# Substitutions in a minibinder against a putative ABC transporter ATP-binding protein

The target is a putative ABC transport system ATP-binding protein from Microbacteriaceae.

Target sequence: MFQQFFLNPNASVLENVVLPLKIAGVGARERKARGIAVLAQLELDDKARNKAIDLSGGQKQRVVIARALVNNPKVIFADEPTGNLDSATGRLVEDMLFTLNKEHGITLVIVTHDTELAARCDRQMFIRDGREVRSLDNQGAAA

Starting binder sequence: EDLSPEEEIELALKLFLEALEKGDADEWSPEGKAIKYAKDPEVREAVKKVMKKIAKAVKKKKEIKIVWRVAKN

Modelled complex:
């Protein structure tokens, strides 16, 4: 259930990640343990005590992904997950998402304009004027 | 008779797009007839979010691309 792109900039990374567990009533010790474990999956556990405002854009995006992971989901929805990142940083975030899919059994559902990201997925649905179209690039190339 | 997660996502989204073309989906898109083909609760929630995003994009006359990669088992 990955939908949120907003972090509390003055809260720690760990506080941002465990928010869904806090809302669910999970105790503080368990929240911390699960939050650290998810951050370690994303290679960000060394930043757990940092304030979210101090992170790079790519690190912030990894925190958002960690927050989506903390409840052990089977499916993650991502809305433009690399939309504000440079191409190199965007690629790192993409690789982490596909590692979650490949190694952790998580289905990814992604809204994106990134053609390279889309090409790495099993299916794509391109919608224009309320109708599914094959692809704007394919239509330009014919056939 | 059970659909794979990939088949559930695709069927639900295609049925939703059919409803949009008929003009029926504005208020009911995430919750309409199409969503019942997503049996897994987490797939269902993700599909609802996608449907809301599609409906918003159609209302604003924006193009949107949705991609998915299913977990392999």

Nothing here has been measured: all structures and effects on binding are a model's predictions.

## Val43→Pro and Arg69→Ser

Per the model, this pair probably lowers affinity relative to the reference, meaning the best design so far, here the starting binder. Arg69, on the binder's strand, packs against the target's Phe98, Asn101 and Cys121 and forms a salt bridge with its Asp122. Serine keeps backbone hydrogen bonds but gives up both packing and bridge. Proline may also distort the binder's third helix, so either substitution could be responsible.

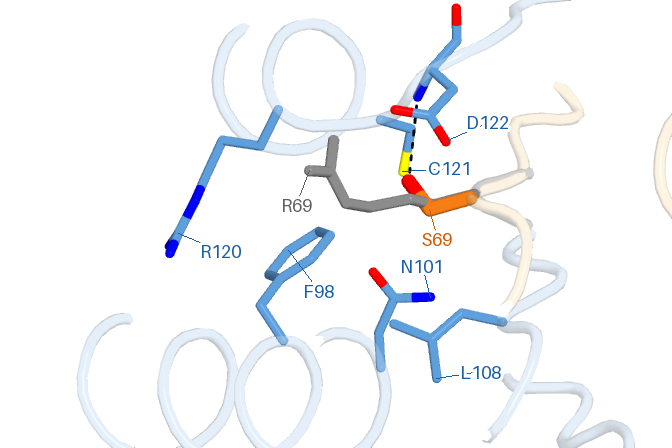
Arg69→Ser near the target's Phe98, Asn101 and Asp122, with the old side chain gray, the new one orange and target residues blue. These views use one predicted model apiece and draw its polar contacts as dashes; some don't hold up in repeat predictions, and the text doesn't count them.

## Leu20→Glu and Arg69→Leu

This variant's predicted affinity seems about the same as that of the reference, which stays in place. Leucine also forfeits the salt bridge but, unlike serine, still packs against the target's Phe98, Asn101 and Cys121. Filling this space may therefore matter more than charge. Binder position 20, in the first helix, has little target contact to lose.

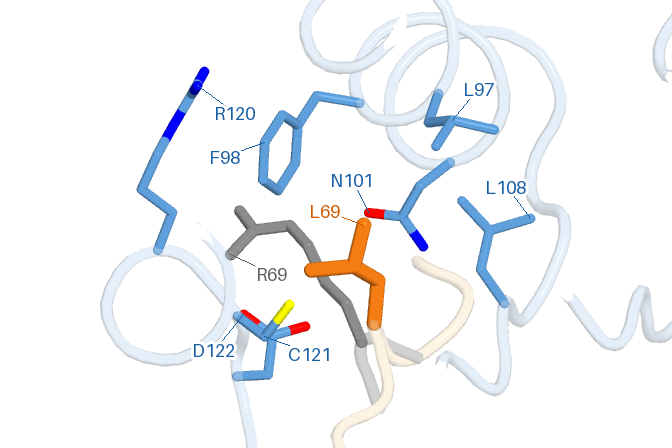
Arg69→Leu with the target's Phe98, Asn101, Leu108 and Cys121.

## Leu13→Ser and Lys14→Ile

The binder bearing these substitutions is predicted to engage the target far less tightly than the reference does. In the reference's first helix, Leu13 rests on the target's Met125 and Lys14 pairs with its Glu132. Removing a hydrophobic contact and a charge pair together is plausibly costly, but the model cannot place this variant reliably, so its contacts are unknown.

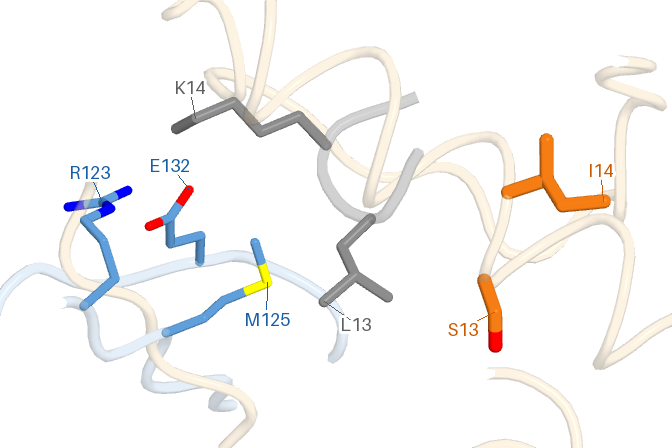
Leu13→Ser and Lys14→Ile, laid onto the earlier design's pose, near the target's Met125 and Glu132.

## Ile66→Val and Arg69→Lys

In the model, this pair likely makes a tighter binder, and the variant becomes the reference. Valine preserves the binder strand's backbone hydrogen bond to the target's Met125. Lysine retains the packing on the target's Phe98 and the salt bridge to its Asp122, while dropping arginine's side-chain hydrogen bonds to Asn101 and the Arg120 backbone. These contacts do not explain the gain, and neither substitution can claim it alone.

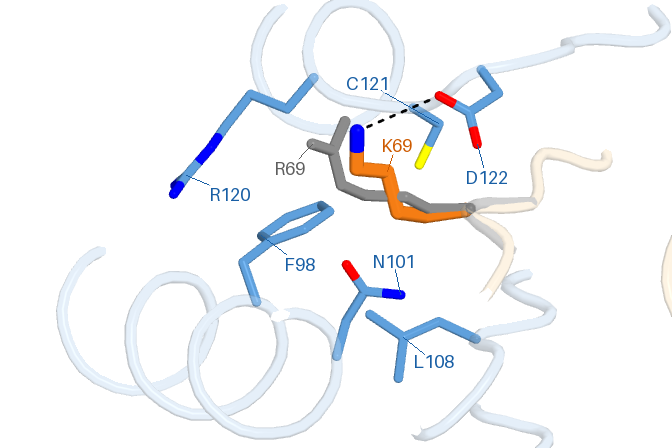
Arg69→Lys among the target's Phe98, Asn101, Cys121 and Asp122.

## Ile54→Glu and Val67→Ala

Predicted binding by this variant trails that of the reference. On the binder's strand, alanine keeps the backbone hydrogen bond to the target's Ile110 but no longer packs against that residue. In the third helix, Glu54 gains a hydrogen bond to the backbone of the target's Gly130, yet puts a charge against its hydrophobic Ile127. Shielding a charge from water is expensive and could account for the loss, though the two effects are not separated.

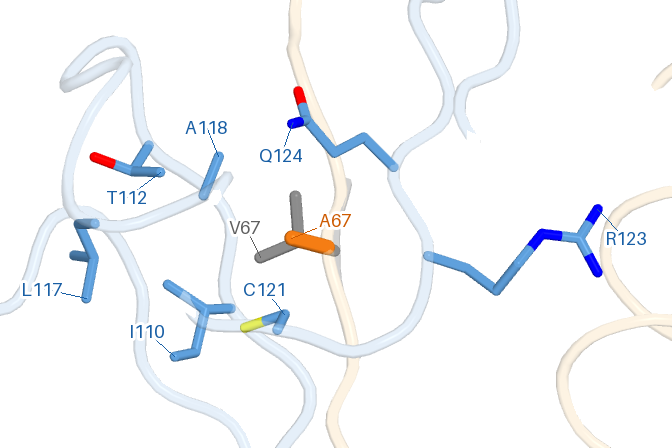
Val67→Ala with the target's Ile110, Ala118, Cys121 and Gln124.

## Lys65→Ile

According to the model, Lys65→Ile probably boosts affinity, and it is carried forward into the reference. Both residues hydrogen-bond through the backbone to the target's Thr112 and touch its Phe126, but isoleucine also packs against its His113 and Leu136. A branched hydrophobic side chain suits a strand and appears to cover this patch better than a flexible, charged one.

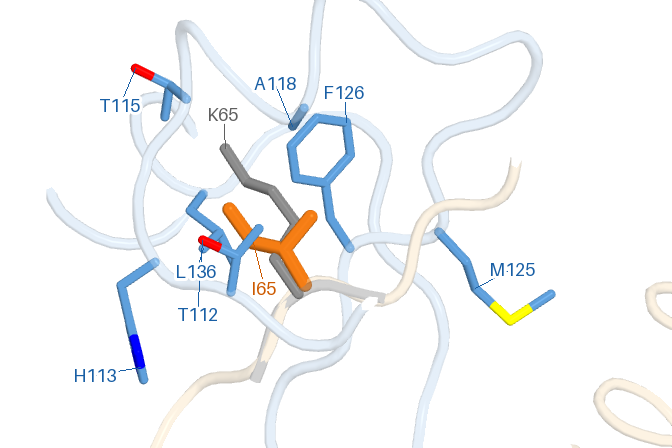
Lys65→Ile beside the target's Thr112, His113, Phe126 and Leu136.

## Glu10→Ala

The Glu10→Ala variant appears to have lower computed affinity than the reference. Glu10, in the binder's first helix, packs against the target's Arg123 and forms a salt bridge with it, whereas alanine only grazes that arginine. With no second substitution involved, this is good evidence that the model values an acidic partner here.

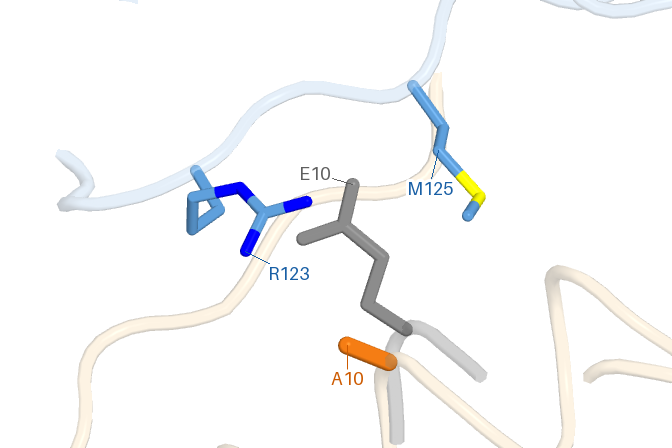
Glu10→Ala near the target's Arg123 and Met125.

## Lys49→Met and Glu63→Pro

The binder with this pair is expected to engage the target about as tightly as the reference does, and is not kept. Met49, in the third helix, preserves packing on the target's Phe77 and adds its Phe2. Pro63, in the loop before the strand, loses a salt bridge to the target's Arg128 but keeps a backbone hydrogen bond to its His113. The changes may be individually minor or may cancel.

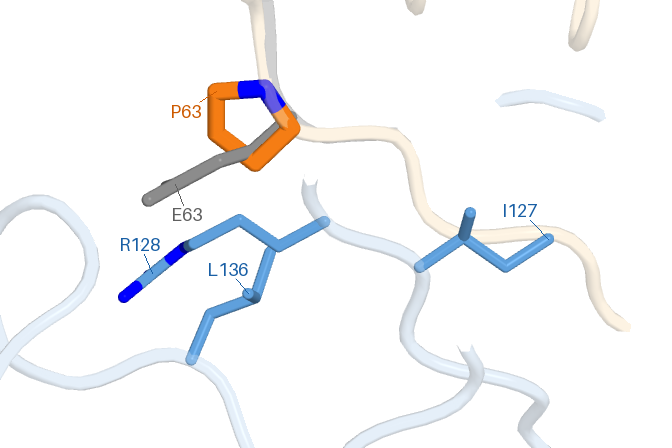
Glu63→Pro with the target's Arg128 and Leu136.

## Glu21→Arg

Glu21→Arg likely leaves modelled binding neither tighter nor looser, so the reference is unchanged. This first-helix residue trades a salt bridge with the target's Arg131 for a nearby like charge, while still packing against it. Such tolerance suggests that the pair is exposed enough for water to screen the charges.

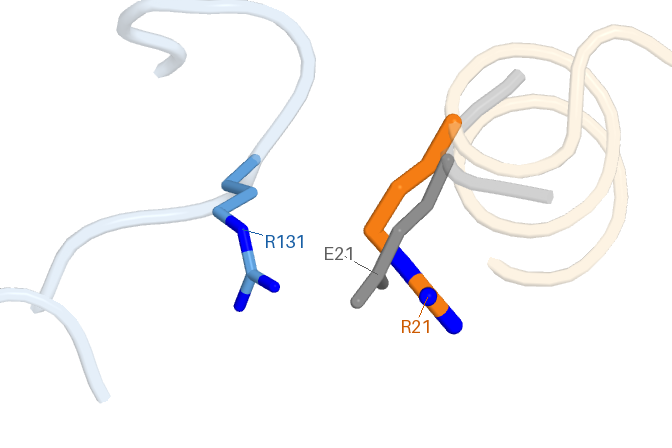
Glu21→Arg next to the target's Arg131.

## Glu18→Ser and Glu63→Pro

Computed binding by this variant resembles that of the reference, which is retained. Binder position 18 makes no lasting target contact with either side chain. Pro63 again gives up the salt bridge to the target's Arg128, this time still packing against it. Seeing the same outcome with a different companion substitution suggests that this bridge is dispensable.

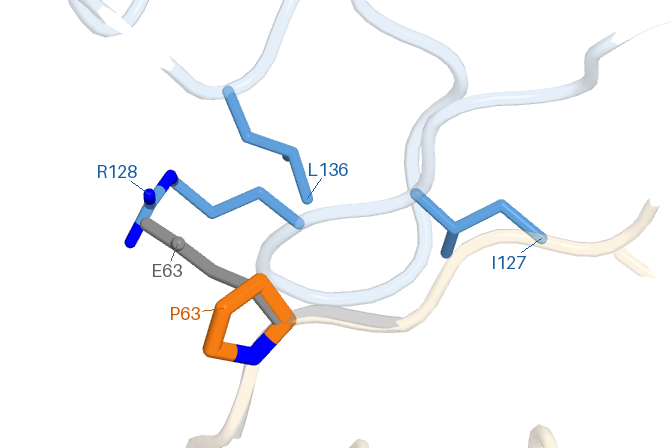
Glu63→Pro beside the target's Ile127, Arg128 and Leu136.

## Glu21→Arg and Val67→Gly

Per the model, this pair probably raises affinity, and both substitutions enter the reference. Arg21 alone was neutral, which points to Gly67 or to the combination. Glycine keeps the backbone hydrogen bond to the target's Ile110 but loses all of valine's packing on its Ile110, Ala118, Cys121 and Gln124.

Elsewhere, the binder's Leu17 and Val58 gain contacts with the target's Arg131 and Gly130, respectively. Removing the side chain may let the binder settle differently, though the contacts do not establish this. The earlier alanine variant also carried Glu54, so it cannot show whether smaller is generally better here.

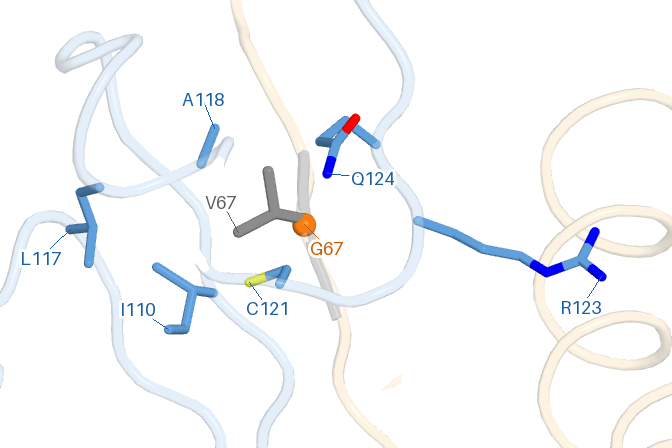
Val67→Gly with the target's Ile110, Ala118, Cys121 and Gln124.

## Lys53→Leu

Seemingly, this variant matches the reference in predicted affinity, and it is not adopted. Lys53, in the binder's third helix, forms a salt bridge with the target's Asp79 and packs against its Val111. Leucine loses the bridge, keeps the packing and adds the target's Phe77, so hydrophobic contact may compensate for the missing charge.

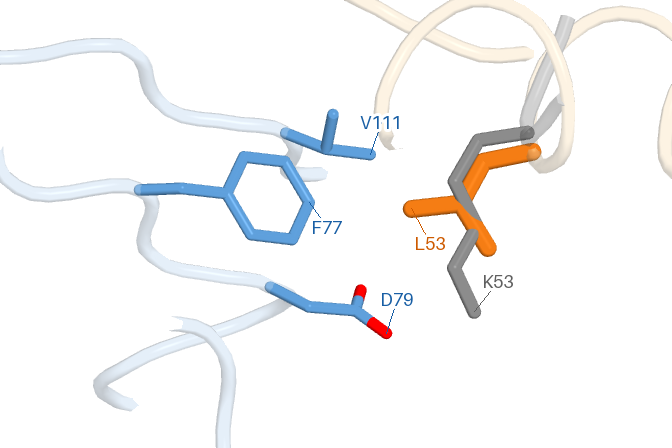
Lys53→Leu among the target's Phe77, Asp79 and Val111.

## Lys69→His

The binder bearing Lys69→His is predicted to hold the target about as tightly as the reference does, so lysine stays. Histidine replaces the salt bridge to the target's Asp122 with hydrogen bonds, keeps packing on its Phe98 and Asn101, and adds its Leu108 and Cys121. As with leucine, enough bulk appears to make a positive charge optional.

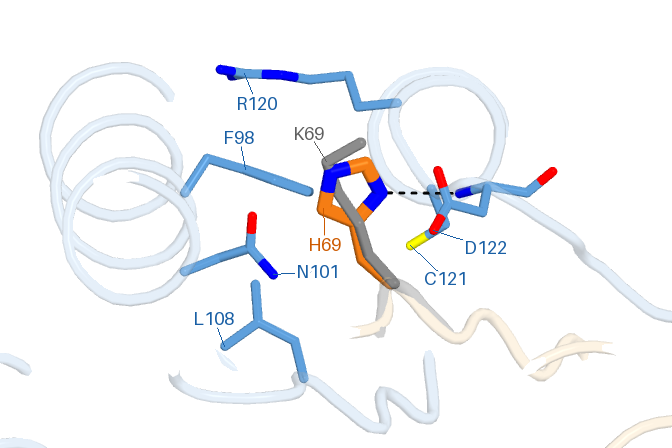
Lys69→His with the target's Phe98, Asn101, Leu108, Cys121 and Asp122.

## Lys14→His and Ile35→Leu

These substitutions likely make a looser binder than the reference, by the model's estimate. His14 keeps the packing that lysine now makes on the target's Met125 and adds a hydrogen bond to its Glu132. Position 35, in the binder's second helix, has no stable target contact either way. The local contacts do not explain the decline, although the binder's Leu17 and Val58 do lose their contacts with the target's Arg131 and Gly130.

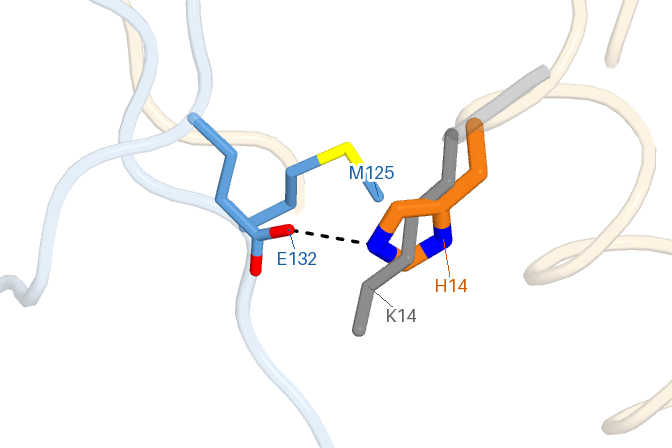
Lys14→His near the target's Met125 and Glu132.

## Ile65→Asn and Val66→Tyr

Modelled binding by this variant falls far behind that of the reference. Asn65 loses isoleucine's broad packing, including that on the target's Phe126 and Leu136. Tyr66 reaches the target's Val111, but the backbone hydrogen bonds from these binder positions to the target's Thr112 and Met125 both disappear. Either substitution, or both, may be disrupting the pairing between binder and target strands.

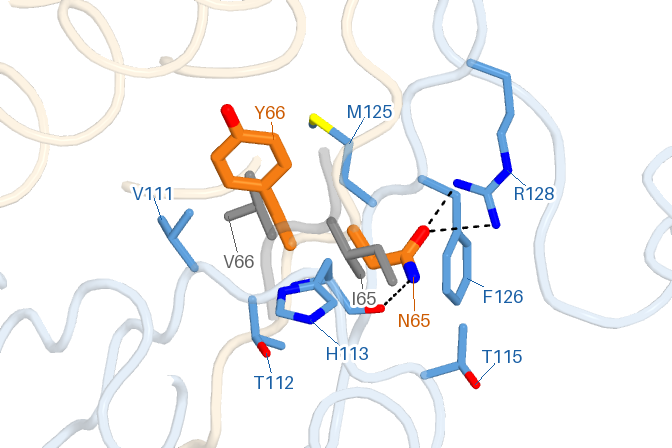
Ile65→Asn and Val66→Tyr with the target's Val111, Thr112, Met125 and Phe126.

## Ala46→Asp

The model indicates that Ala46→Asp probably lowers affinity a great deal. Ala46, in the binder's third helix, sits against the target's Val109. Aspartate loses that contact and only brushes the target's Pro73, while contacts shift further along the helix. A larger, charged side chain presumably fits poorly against this hydrophobic surface.

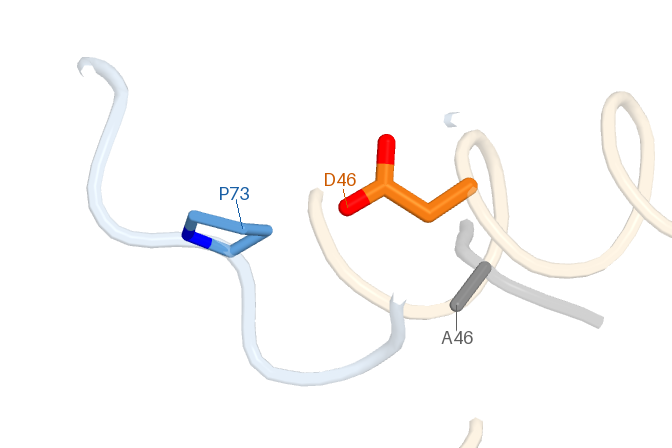
Ala46→Asp near the target's Pro73, with the old binder laid onto the new pose.

## Ala46→Leu and Glu63→Tyr

This variant's predicted affinity appears far lower than the reference's. Leu46 touches the target's Val75 and Phe77 as well as Val109, while Tyr63 gains contact with its His113 and loses the salt bridge to its Arg128. More contact evidently need not help. The proline variants suggest that this bridge matters little, so crowding at position 46 is a reasonable suspect and would fit aspartate too, but tyrosine cannot be excluded.

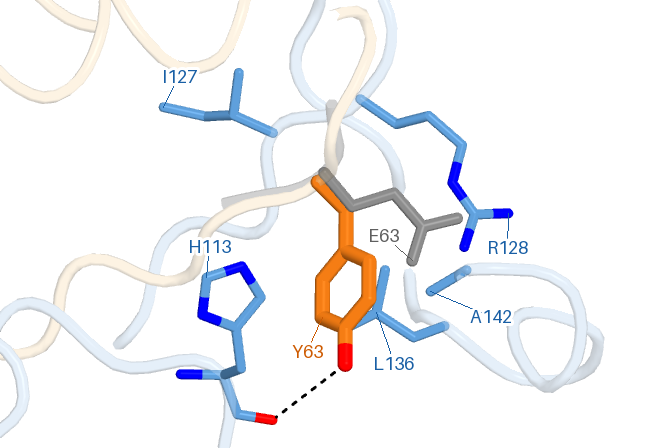
Glu63→Tyr beside the target's His113, Arg128 and Leu136.

## Glu42→Met

The binder bearing Glu42→Met is expected to engage the target about as tightly as the reference does, and is not kept. Near the start of the third helix, Glu42 hydrogen-bonds to the backbone of the target's Lys74 and Val75. Methionine packs against both without those bonds, suggesting that they add little over hydrogen bonds to water.

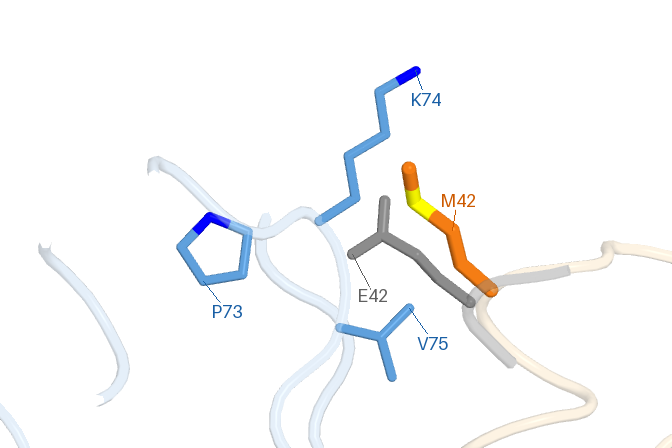
Glu42→Met with the target's Pro73, Lys74 and Val75.

## The final design

The best design overall carries Glu21→Arg, Lys65→Ile, Ile66→Val, Val67→Gly and Arg69→Lys. It is predicted to bind far better than the starting binder, with a confidently modelled interface.

Final binder sequence: EDLSPEEEIELALKLFLEALRKGDADEWSPEGKAIKYAKDPEVREAVKKVMKKIAKAVKKKKEIIVGWKVAKN

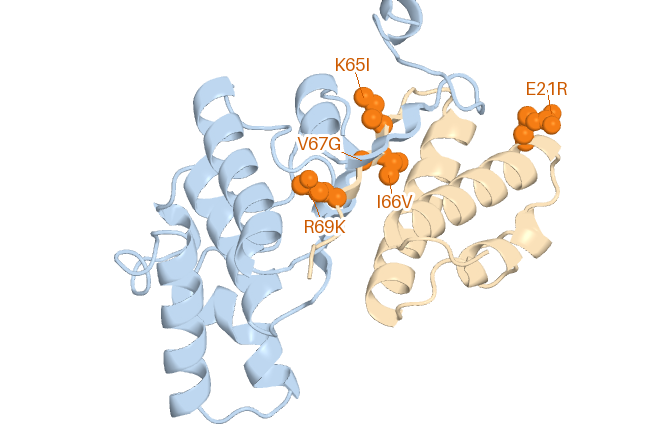
The whole final complex, with the target pale blue, the binder pale orange and side chains that differ from the start as orange spheres.

## What this target wants from a binder

The predictions favor a binder strand, residues 64–69, that makes backbone hydrogen bonds to target strands on both sides: Leu108, Ile110 and Thr112 on one, Arg123, Met125 and Ile127 on the other. Binder position 65 does best with hydrophobic isoleucine against the target's Phe126 and Leu136. Valine at 66 and glycine at 67 are favored in the combinations tried. Position 69 appears to need enough bulk to reach the target's Phe98, with charge optional. Trp68 packs extensively but was never varied.

On the binder's helices, the predictions favor acidic Glu10 opposite the target's Arg123 and small Ala46 against its Val109. Less directly, they support keeping Leu13 and Lys14 by the target's Met125 and hydrophobic Ile54 against its Ile127. Binder positions 21, 42, 49, 53 and 63 can give up their original charges with little predicted effect.

The changes to avoid, on these predictions, are removing the acid at binder position 10, adding charge and probably bulk at 46, and making the paired substitutions seen at 13–14 or 65–66, which respectively leave no reliable pose and break backbone hydrogen bonds along the strand.